# Nanobody variants against an antibiotic biosynthesis monooxygenase family protein

The target is an antibiotic biosynthesis monooxygenase family protein from Streptosporangiales.

Target sequence: MIAVTRFTVPAEEAESFTGQARSVLTALETMPGHDGGRLARAMDDQDLWLMITEWEGAGFYRRALSNFEVRMAILPLMTYMINEPGAYEPV

Starting nanobody (the binder, numbered sequentially along the chain): QVQLQESGGGLVEAGGSLRLSCLGSGLIVSKYDMGWFRQAPGKEREFVASIFDPDDSTNYADSVKGRFTISRDNAKNTVYLQMSSLKPEDTAVYYCAGIELFSGAVWGQGTQVTVSS

Backbone model:
């Protein structure tokens, strides 16, 4: 199971955003069923960022989103977040 | 279509108080983590306060701790931000949000708060 979250981040805020996004990845890393996580920036749109995480199943991902520390860690990033579906099944 | 509508903004002197309201018209506020964010001129929108479903636990940005209080009235489908000891630095457009975590947020249209020195 793959989770994708994208963000629009002004260049002058990229360093602060990166620190906050790594804190989110660190919190998710502690959750059961976590199977990988990465932060990336689009090569041809320097304001566009991607967080991708992998999970053993959708149930593990949903339970991780209910965790208090995870919910706290994502709050500062809400201002940058693009509204879109983020949960994907491998085909 | 408007799902959240803020009100209660205005001009207030430093040290004063205001209460902001966020009415859920297309969203049931008791079913979401709810939050307030603000955007000062020339700055990015920043987190201010949240109230989490279902236990109503609250969280605040360091810059507003002890001065601002988030609450909700589920019978009125409304979230409040009580602001006290206001400073010129609190001048911003304040936005209510229904938080969908890693899928984004439902944003209100904002209400202007201006704190004069």
């Amino acid at each position: 199971m793959i989770a994708v979250t994208r963000f629009t981040v002004p260049a002058e805020e990229a360093e602060s955003f990166t620190g906050q996004a790594r804190s989110v990845l660190t919190a998710l890393e502690t959750m059961p069923g976590h199977d990988g996580g990465r932060l990336a920036r689009a090569m041809d749109d320097q304001d566009l960022w991607l967080m991708i995480t992998e999970w053993e199943g959708a149930g593990f991902y949903r339970r991780a989103l209910s965790n208090f520390e995870v919910r706290m860690a994502i709050l500062p990033l809400m201002t940058y977040m693009i509204n879109e579906p983020g949960a994907y099944e491998p085909v | 279509q408007v799902q959240l509508q803020e009100s209660g903004g205005g001009l207030v002197e430093a040290g004063g108080s205001l209460r902001l309201s966020c009415l859920g018209s297309g969203l049931i506020v008791s079913k979401y983590d709810m939050g307030w964010f603000r955007q000062a001129p020339g700055k990015e929108r920043e987190f201010v306060a949240s109230i989490f479903d279902p236990d109503d636990s609250t969280n605040y940005a360091d810059s507003v701790k002890g001065r601002f209080t988030i609450s909700r009235d589920n019978a009125k489908n409304t979230v409040y931000l009580q602001m006290s000891s206001l400073k010129p630095e609190d001048t911003a457009v304040y936005y209510c949000a229904g938080i969908e975590l890693f899928s984004g947020a439902v944003w209100g249209q904002g209400t202007q708060v201006t704190v004069s020195s």

All structures and outcomes come from computational prediction, and none is measured in an assay.

## CDR2 and CDR3 along the target's helical face

In silico, D53S in CDR2 together with G104T in CDR3 should raise affinity for the target. Binder Ser53 keeps the backbone hydrogen bond that Asp53 makes with target Arg71, and Thr104, like the glycine before it, only grazes target Met81 and Asn83. Elsewhere, binder Ile99 gains contact with target Met81, while Phe102 packs against target Thr5 and leaves Leu28 and Val70. Threonine may restrain the loop in a useful shape, although the two replacements are not separated here. This variant becomes the baseline.

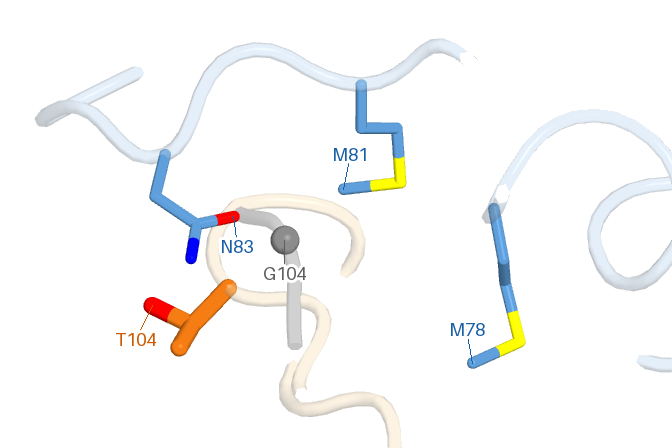
Close-up of G104T near target Met78, Met81 and Asn83, with the old side chain in gray, the new one in orange and target residues in blue. Throughout, dashed lines are the polar contacts of just the one model drawn; the discussion ignores those that don't recur across predictions.

The variant carrying F52M and S103A has a far lower predicted affinity than the baseline. In the baseline, binder Phe52 in CDR2 lies against target Phe68, Arg71, Met72 and Leu75, and Ser103 in CDR3 forms a backbone-to-backbone hydrogen bond with target Glu84. The variant yields no reliable pose. A flexible methionine may cover this patch less well than a flat ring, but a contribution from Ala103 cannot be excluded.

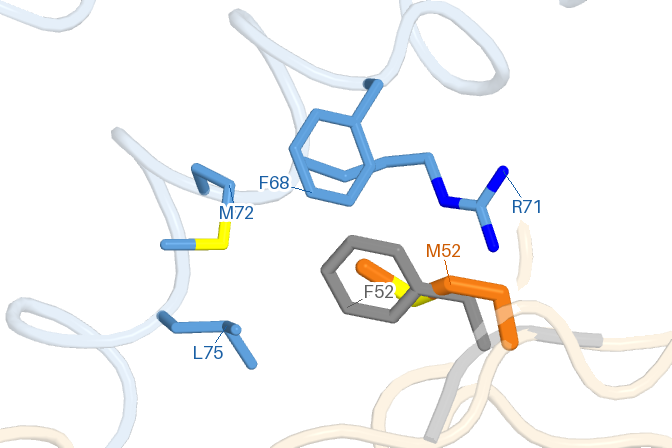
Close-up of F52M with target Phe68, Arg71, Met72 and Leu75.

Our model estimates that I99L with A105I, both in CDR3, boosts binding. Binder Leu99 rests on target Met78 and Met81, as isoleucine does. Ile105 keeps the alanine's contacts with these methionines and its backbone hydrogen bond to target Asn83, and now also packs against Asn83. Fuller nonpolar coverage plausibly outweighs the loss of a hydrogen bond from binder Trp107 to the backbone of target Met78. Both replacements enter the baseline.

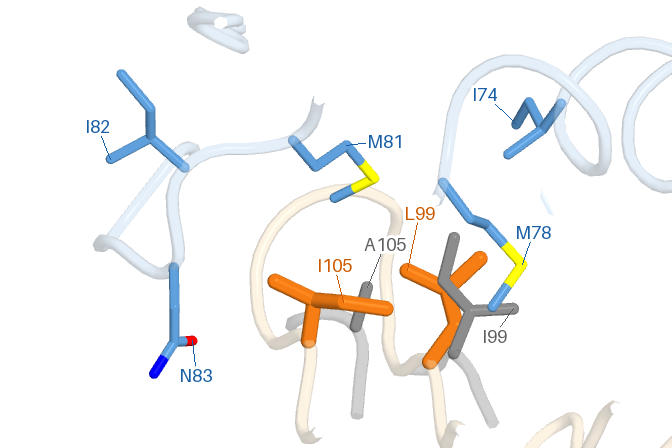
Close-up of A105I and I99L with target Ile74, Met78, Met81, Ile82 and Asn83.

Combining T104G with I105V should lower affinity sharply, according to the calculation. Binder Gly104 has no persistent contact with the target, and Val105 retains the backbone hydrogen bond to target Asn83 but none of the isoleucine's packing. Binder Phe102 also loses its hydrogen bond to target Thr5 and its packing on Thr5 and Phe7. Trimming two adjacent side chains thus appears to unsettle the wider loop.

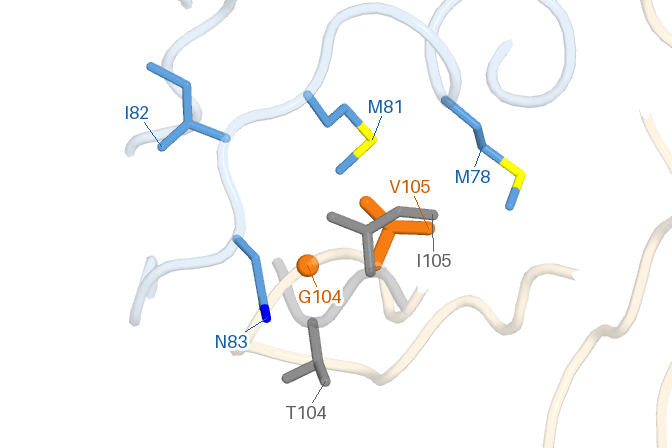
Close-up of I105V and T104G with target Met78, Met81, Ile82 and Asn83.

For L99H, predicted affinity is far below the baseline. Binder Leu99 sits against target Met78 and Met81, whereas the histidine variant cannot be placed on the target with confidence. Since this is the only change, the result belongs to position 99. A polar, rigid imidazole is probably a poor match for two methionine side chains that offer it little hydrogen bonding.

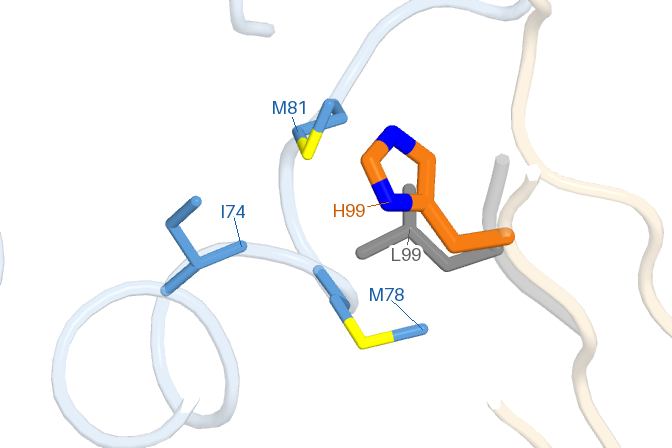
Close-up of L99H with target Ile74, Met78 and Met81.

The model estimates that F52L with L99P greatly diminishes binding. No dependable complex emerges, so the new contacts are unknown. Leucine removes the binder's aromatic ring from the patch around target Phe68 and Met72. Proline constrains the CDR3 backbone and has less reach toward target Met78 and Met81. Either could account for the loss.

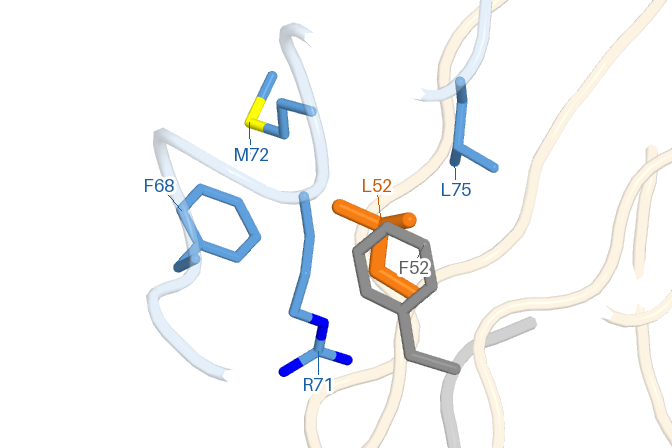
Close-up of F52L with target Phe68, Arg71, Met72 and Leu75.

## The CDR3 loop

In silico, L101G should increase affinity. Binder Leu101 packs against target Arg62 and Leu65, whereas glycine merely brushes Leu65, so the contacts do not explain the gain. One possibility is that glycine allows a backbone conformation that seats the neighboring Phe102 with less strain. Gly101 is carried into the baseline.

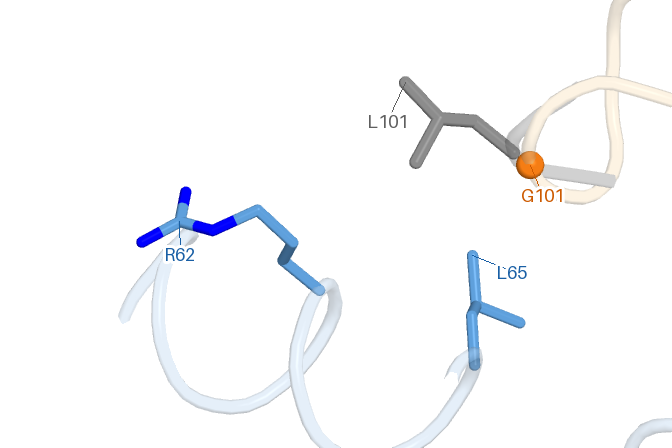
Close-up of L101G with target Arg62 and Leu65.

Variant I105Y shows a much lower computed affinity than the baseline. Binder Ile105 packs on target Met78, Met81 and Asn83 and hydrogen-bonds to Asn83 through the backbone, but tyrosine holds no lasting contact. Binder Leu99 also leaves target Met81, and Phe102 loses its links to target Thr5 and Phe7, while framework residues Phe37 and Arg45 engage target Thr79. The ring seems too bulky for the site and probably displaces the loop.

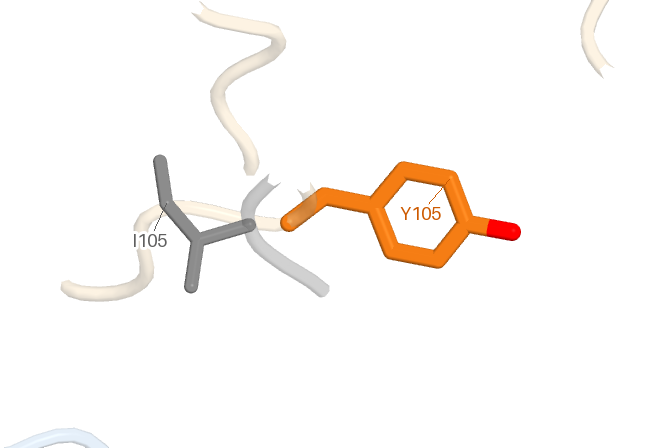
Close-up of I105Y, with the previous binder superposed on the new pose and no target residue near enough to be drawn.

Our model estimates that S53T with L99V weakens binding substantially. Binder Thr53 preserves the backbone hydrogen bond to target Arg71. Val99 still touches target Met78 but no longer reaches Met81, and binder Phe37 picks up target Thr79. The shorter side chain at 99 is the more evident suspect, though it is not tested alone.

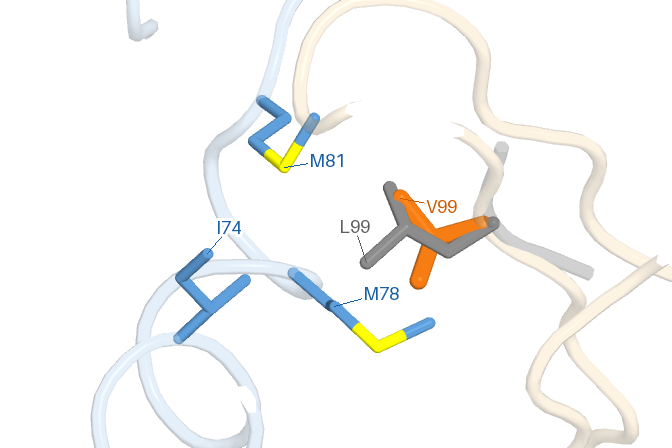
Close-up of L99V with target Ile74, Met78 and Met81.

## Binder positions facing target Leu75 and Met78

S50L in CDR2 with A97Y at the base of CDR3 should, in silico, reduce affinity. Binder Leu50 contacts target Leu75 as the serine does, and Tyr97 packs on target Met78, which alanine only skims. However, binder Phe52 loses target Leu75, and Glu44 no longer packs on target Glu13. The added bulk may gain one contact at the expense of those already in place.

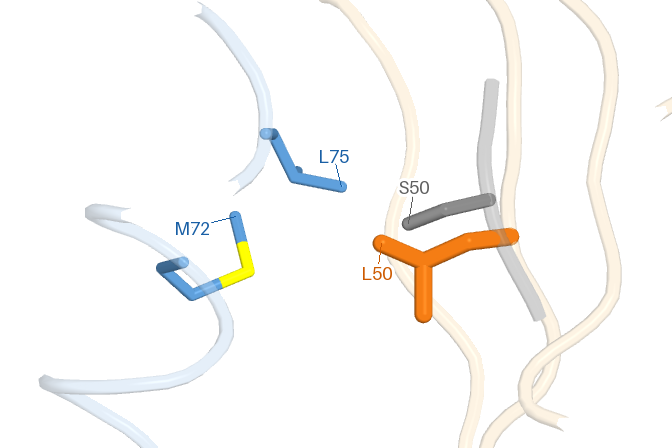
Close-up of S50L with target Met72 and Leu75.

With S50Y and N59D, both in CDR2, predicted affinity falls far below the baseline. Binder Tyr50 reaches target Met78 as well as Leu75, but Asp59 gives up most of the asparagine's contact with target Met72. Binder Ile105 loses target Met81, and Glu44 comes near the like-charged target Glu12. A large ring may shift the binder, and a carboxylate is an unlikely partner for methionine. Their separate effects are unresolved.

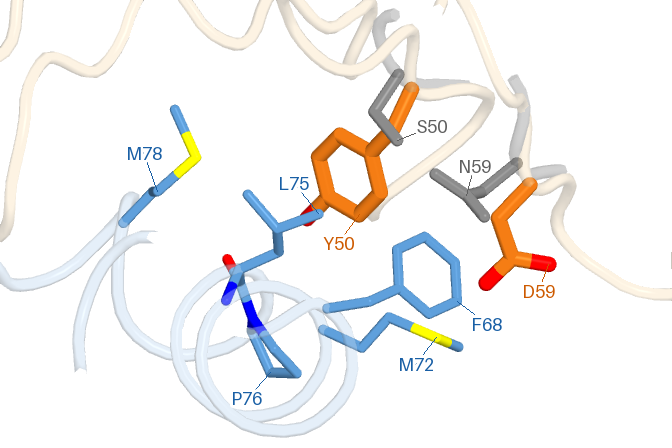
Close-up of S50Y and N59D with target Phe68, Met72, Leu75, Pro76 and Met78.

## CDR3 at the target's hydrophobic pocket and adjoining loop

The model estimates that F102V with I105F severely diminishes binding. In the baseline, binder Phe102 occupies a largely hydrophobic pocket formed by target Thr5, Phe7, Val24, Met51, Leu65, Ile74, Leu77 and Met81, and Ile105 lies on target Met78, Met81 and Asn83. The variant has no trustworthy pose. Valine would probably underfill the pocket, while phenylalanine at 105 may meet the same difficulty as tyrosine.

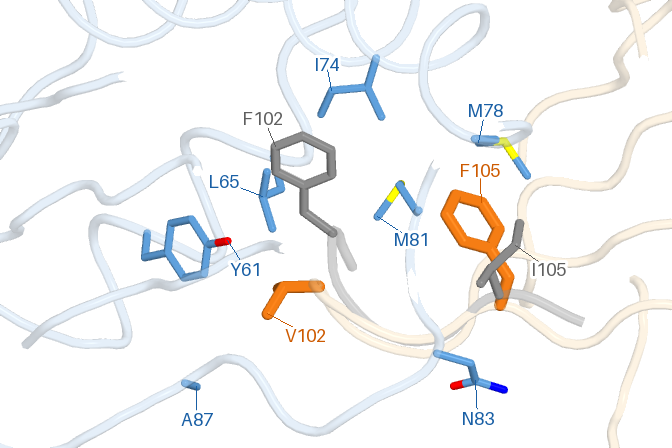
Close-up of F102V and I105F with target Tyr61, Leu65, Ile74, Met78, Met81, Asn83 and Ala87.

In silico, G101L with I105V should lower affinity. Binder Leu101 regains contact with target Leu65. Val105 keeps target Met78, Met81 and the backbone hydrogen bond to Asn83, but stops packing on Asn83. The decline agrees with the earlier preference for glycine at 101. This sequence differs from the T104G/I105V variant only in having Thr104, and its milder loss suggests that the threonine helps hold the loop in place.

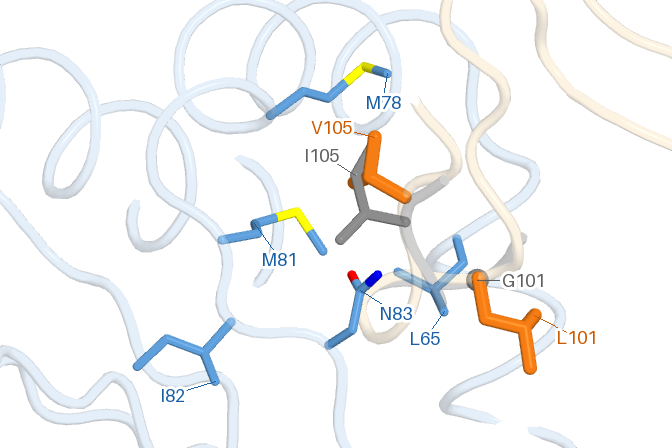
Close-up of I105V and G101L with target Leu65, Met78, Met81, Ile82 and Asn83.

The variant with L99S and I105D has a far lower modelled affinity than the baseline. Binder Leu99 and Ile105 together cover target Met78 and Met81, and with both replaced the prediction gives no convincing complex. A small polar residue and a charged one presumably cannot supply that nonpolar cover, and burying the aspartate would add a desolvation cost.

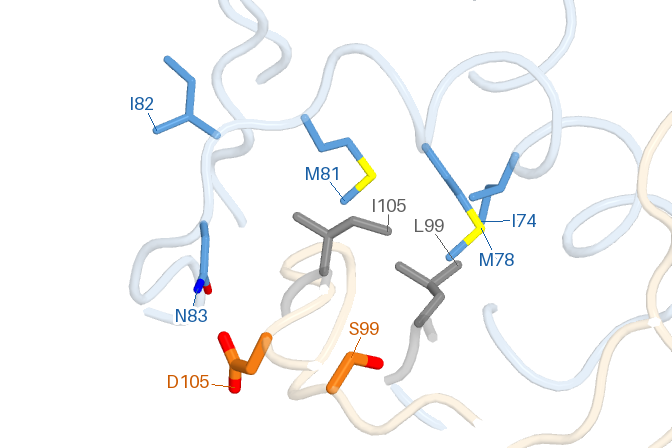
Close-up of I105D and L99S with target Ile74, Met78, Met81, Ile82 and Asn83.

Our model estimates that S103R strongly diminishes binding. The backbone pairing between binder Ser103 and target Glu84 disappears, and arginine makes only glancing contact with target Met78, Met81, Asn83 and Glu84, forming no salt bridge. Binder Thr104 gains a backbone hydrogen bond to target Asn83, but Phe102 loses its links to target Thr5 and Phe7, and Leu99 leaves Met81. Close backbone approach here seems to require a small side chain.

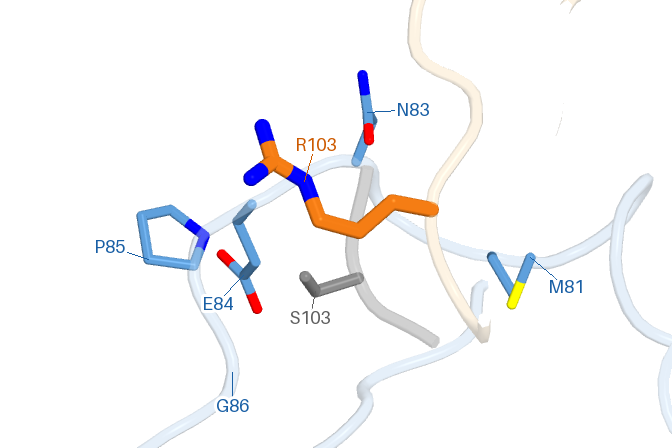
Close-up of S103R with target Met81, Asn83, Glu84, Pro85 and Gly86.

F102M with S103Q is expected to lower affinity by a wide margin. Binder Met102 retains the backbone hydrogen bond to target Thr5 and packs on Thr5, Val24, Leu65 and Ile74, but misses Phe7, Met51, Leu77 and Met81. Binder Gln103 hydrogen-bonds to the backbone of target Ala87 in place of the pairing with Glu84, and Ile105 loses target Met81. Both a less completely filled pocket and the lost pairing may contribute.

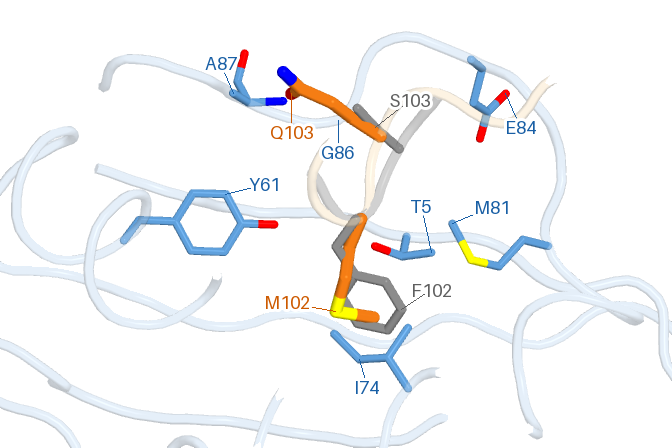
Close-up of F102M and S103Q with target Thr5, Tyr61, Ile74, Met81, Glu84, Gly86 and Ala87.

For L99M with S103Y, computed affinity is much lower than the baseline. Binder Met99 keeps target Met78 but exchanges Met81 for Leu75. Binder Tyr103 packs on target Glu84 and Pro85 and hydrogen-bonds to the Glu84 backbone, replacing the serine's backbone-to-backbone bond. As with Arg103, binder Phe102 loses its links to target Thr5 and Phe7, and here Ile105 also leaves target Met78. The new surface contacts apparently fail to compensate for a disturbed loop.

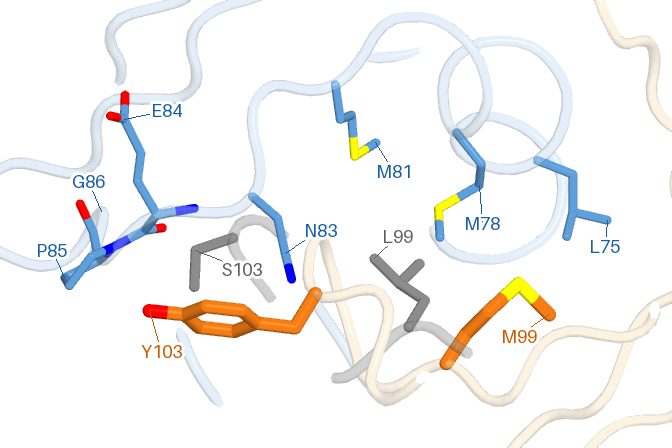
Close-up of S103Y and L99M with target Leu75, Met78, Met81, Asn83, Glu84, Pro85 and Gly86.

The model estimates that G101V greatly reduces binding. Binder Gly101 lightly touches target Leu65, and valine instead grazes target Arg62. The larger change is next door, where binder Phe102 loses its hydrogen bond and packing with target Thr5 and gains target Tyr61 and Ala87. Binder Leu99 also leaves target Met81. A β-branched residue restricts the backbone more than leucine does and far more than glycine, which could explain the order of preference at 101.

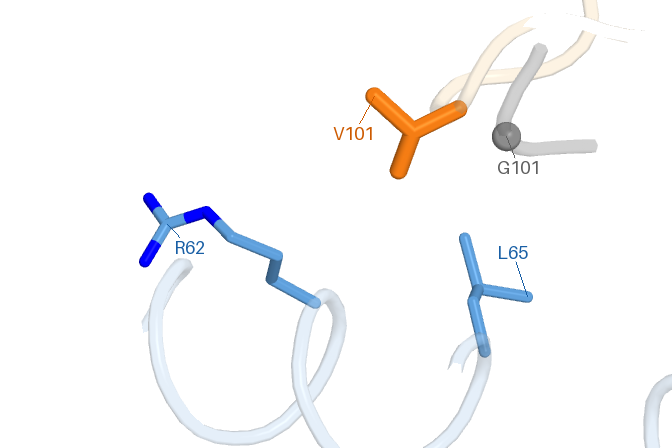
Close-up of G101V with target Arg62 and Leu65.

In silico, A97L with T104E should lower affinity considerably. Binder Leu97 packs on target Met78, which alanine scarcely reaches, and Glu104 remains as marginal to target Asn83 as threonine is. The contacts offer no clear explanation. Crowding at 97, or the loss of threonine's influence on loop shape, is conceivable.

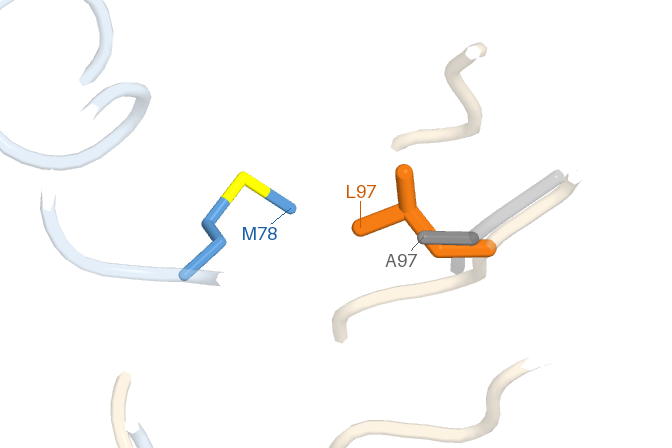
Close-up of A97L with target Met78.

## Final design and interface preferences

The best design is the baseline established by L101G, carrying D53S, I99L, L101G, G104T and A105I. Its predicted affinity is far higher than that of the starting nanobody, and its interface is modelled with confidence.

Final sequence: QVQLQESGGGLVEAGGSLRLSCLGSGLIVSKYDMGWFRQAPGKEREFVASIFSPDDSTNYADSVKGRFTISRDNAKNTVYLQMSSLKPEDTAVYYCAGLEGFSTIVWGQGTQVTVSS

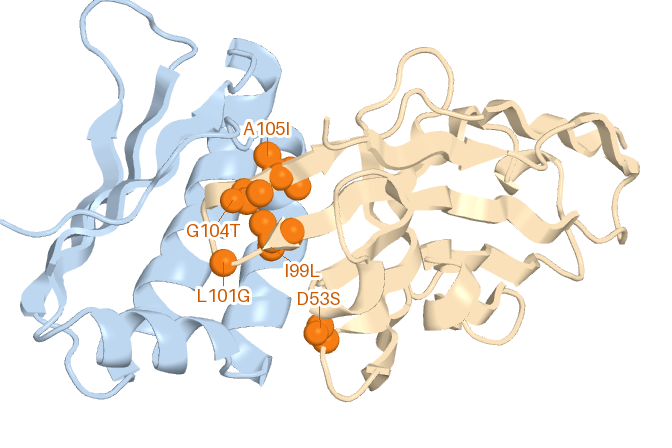
The whole final complex, with the target in pale blue, the binder in pale orange and side chains that differ from the start as orange spheres.

The predictions favor a binder that fills the target's hydrophobic pocket with Phe102 and covers target Met78 and Met81 with medium-sized aliphatic side chains, best represented by Leu99 and Ile105. Backbone hydrogen bonds from binder positions 102, 103 and 105 to target Thr5, Glu84 and Asn83 secure this arrangement. Gly101 and Thr104 touch the target very little and probably act through loop shape, while a small serine at 103 suits the backbone pairing.

On the helical face, the favored design places Phe52 against target Phe68, Arg71, Met72 and Leu75, with binder Asp33 and Ser53 engaging target Arg71 by a salt bridge and a backbone hydrogen bond. Binder Phe37, Phe47 and Trp107 add framework packing around target Leu75 and Met78. Phe52 and Phe102 are replaced only in paired variants, so the case for aromatic rings there rests partly on their extensive contacts.

The predictions most directly disfavor histidine at binder position 99, valine or leucine at 101, arginine at 103 and tyrosine at 105. Paired variants also argue against polar or shortened side chains facing target Met78 and Met81, and against extra bulk at binder positions 50 and 97. Added contacts are not favored when they come at the cost of Phe102's seat in the pocket or the backbone hydrogen bonds around it.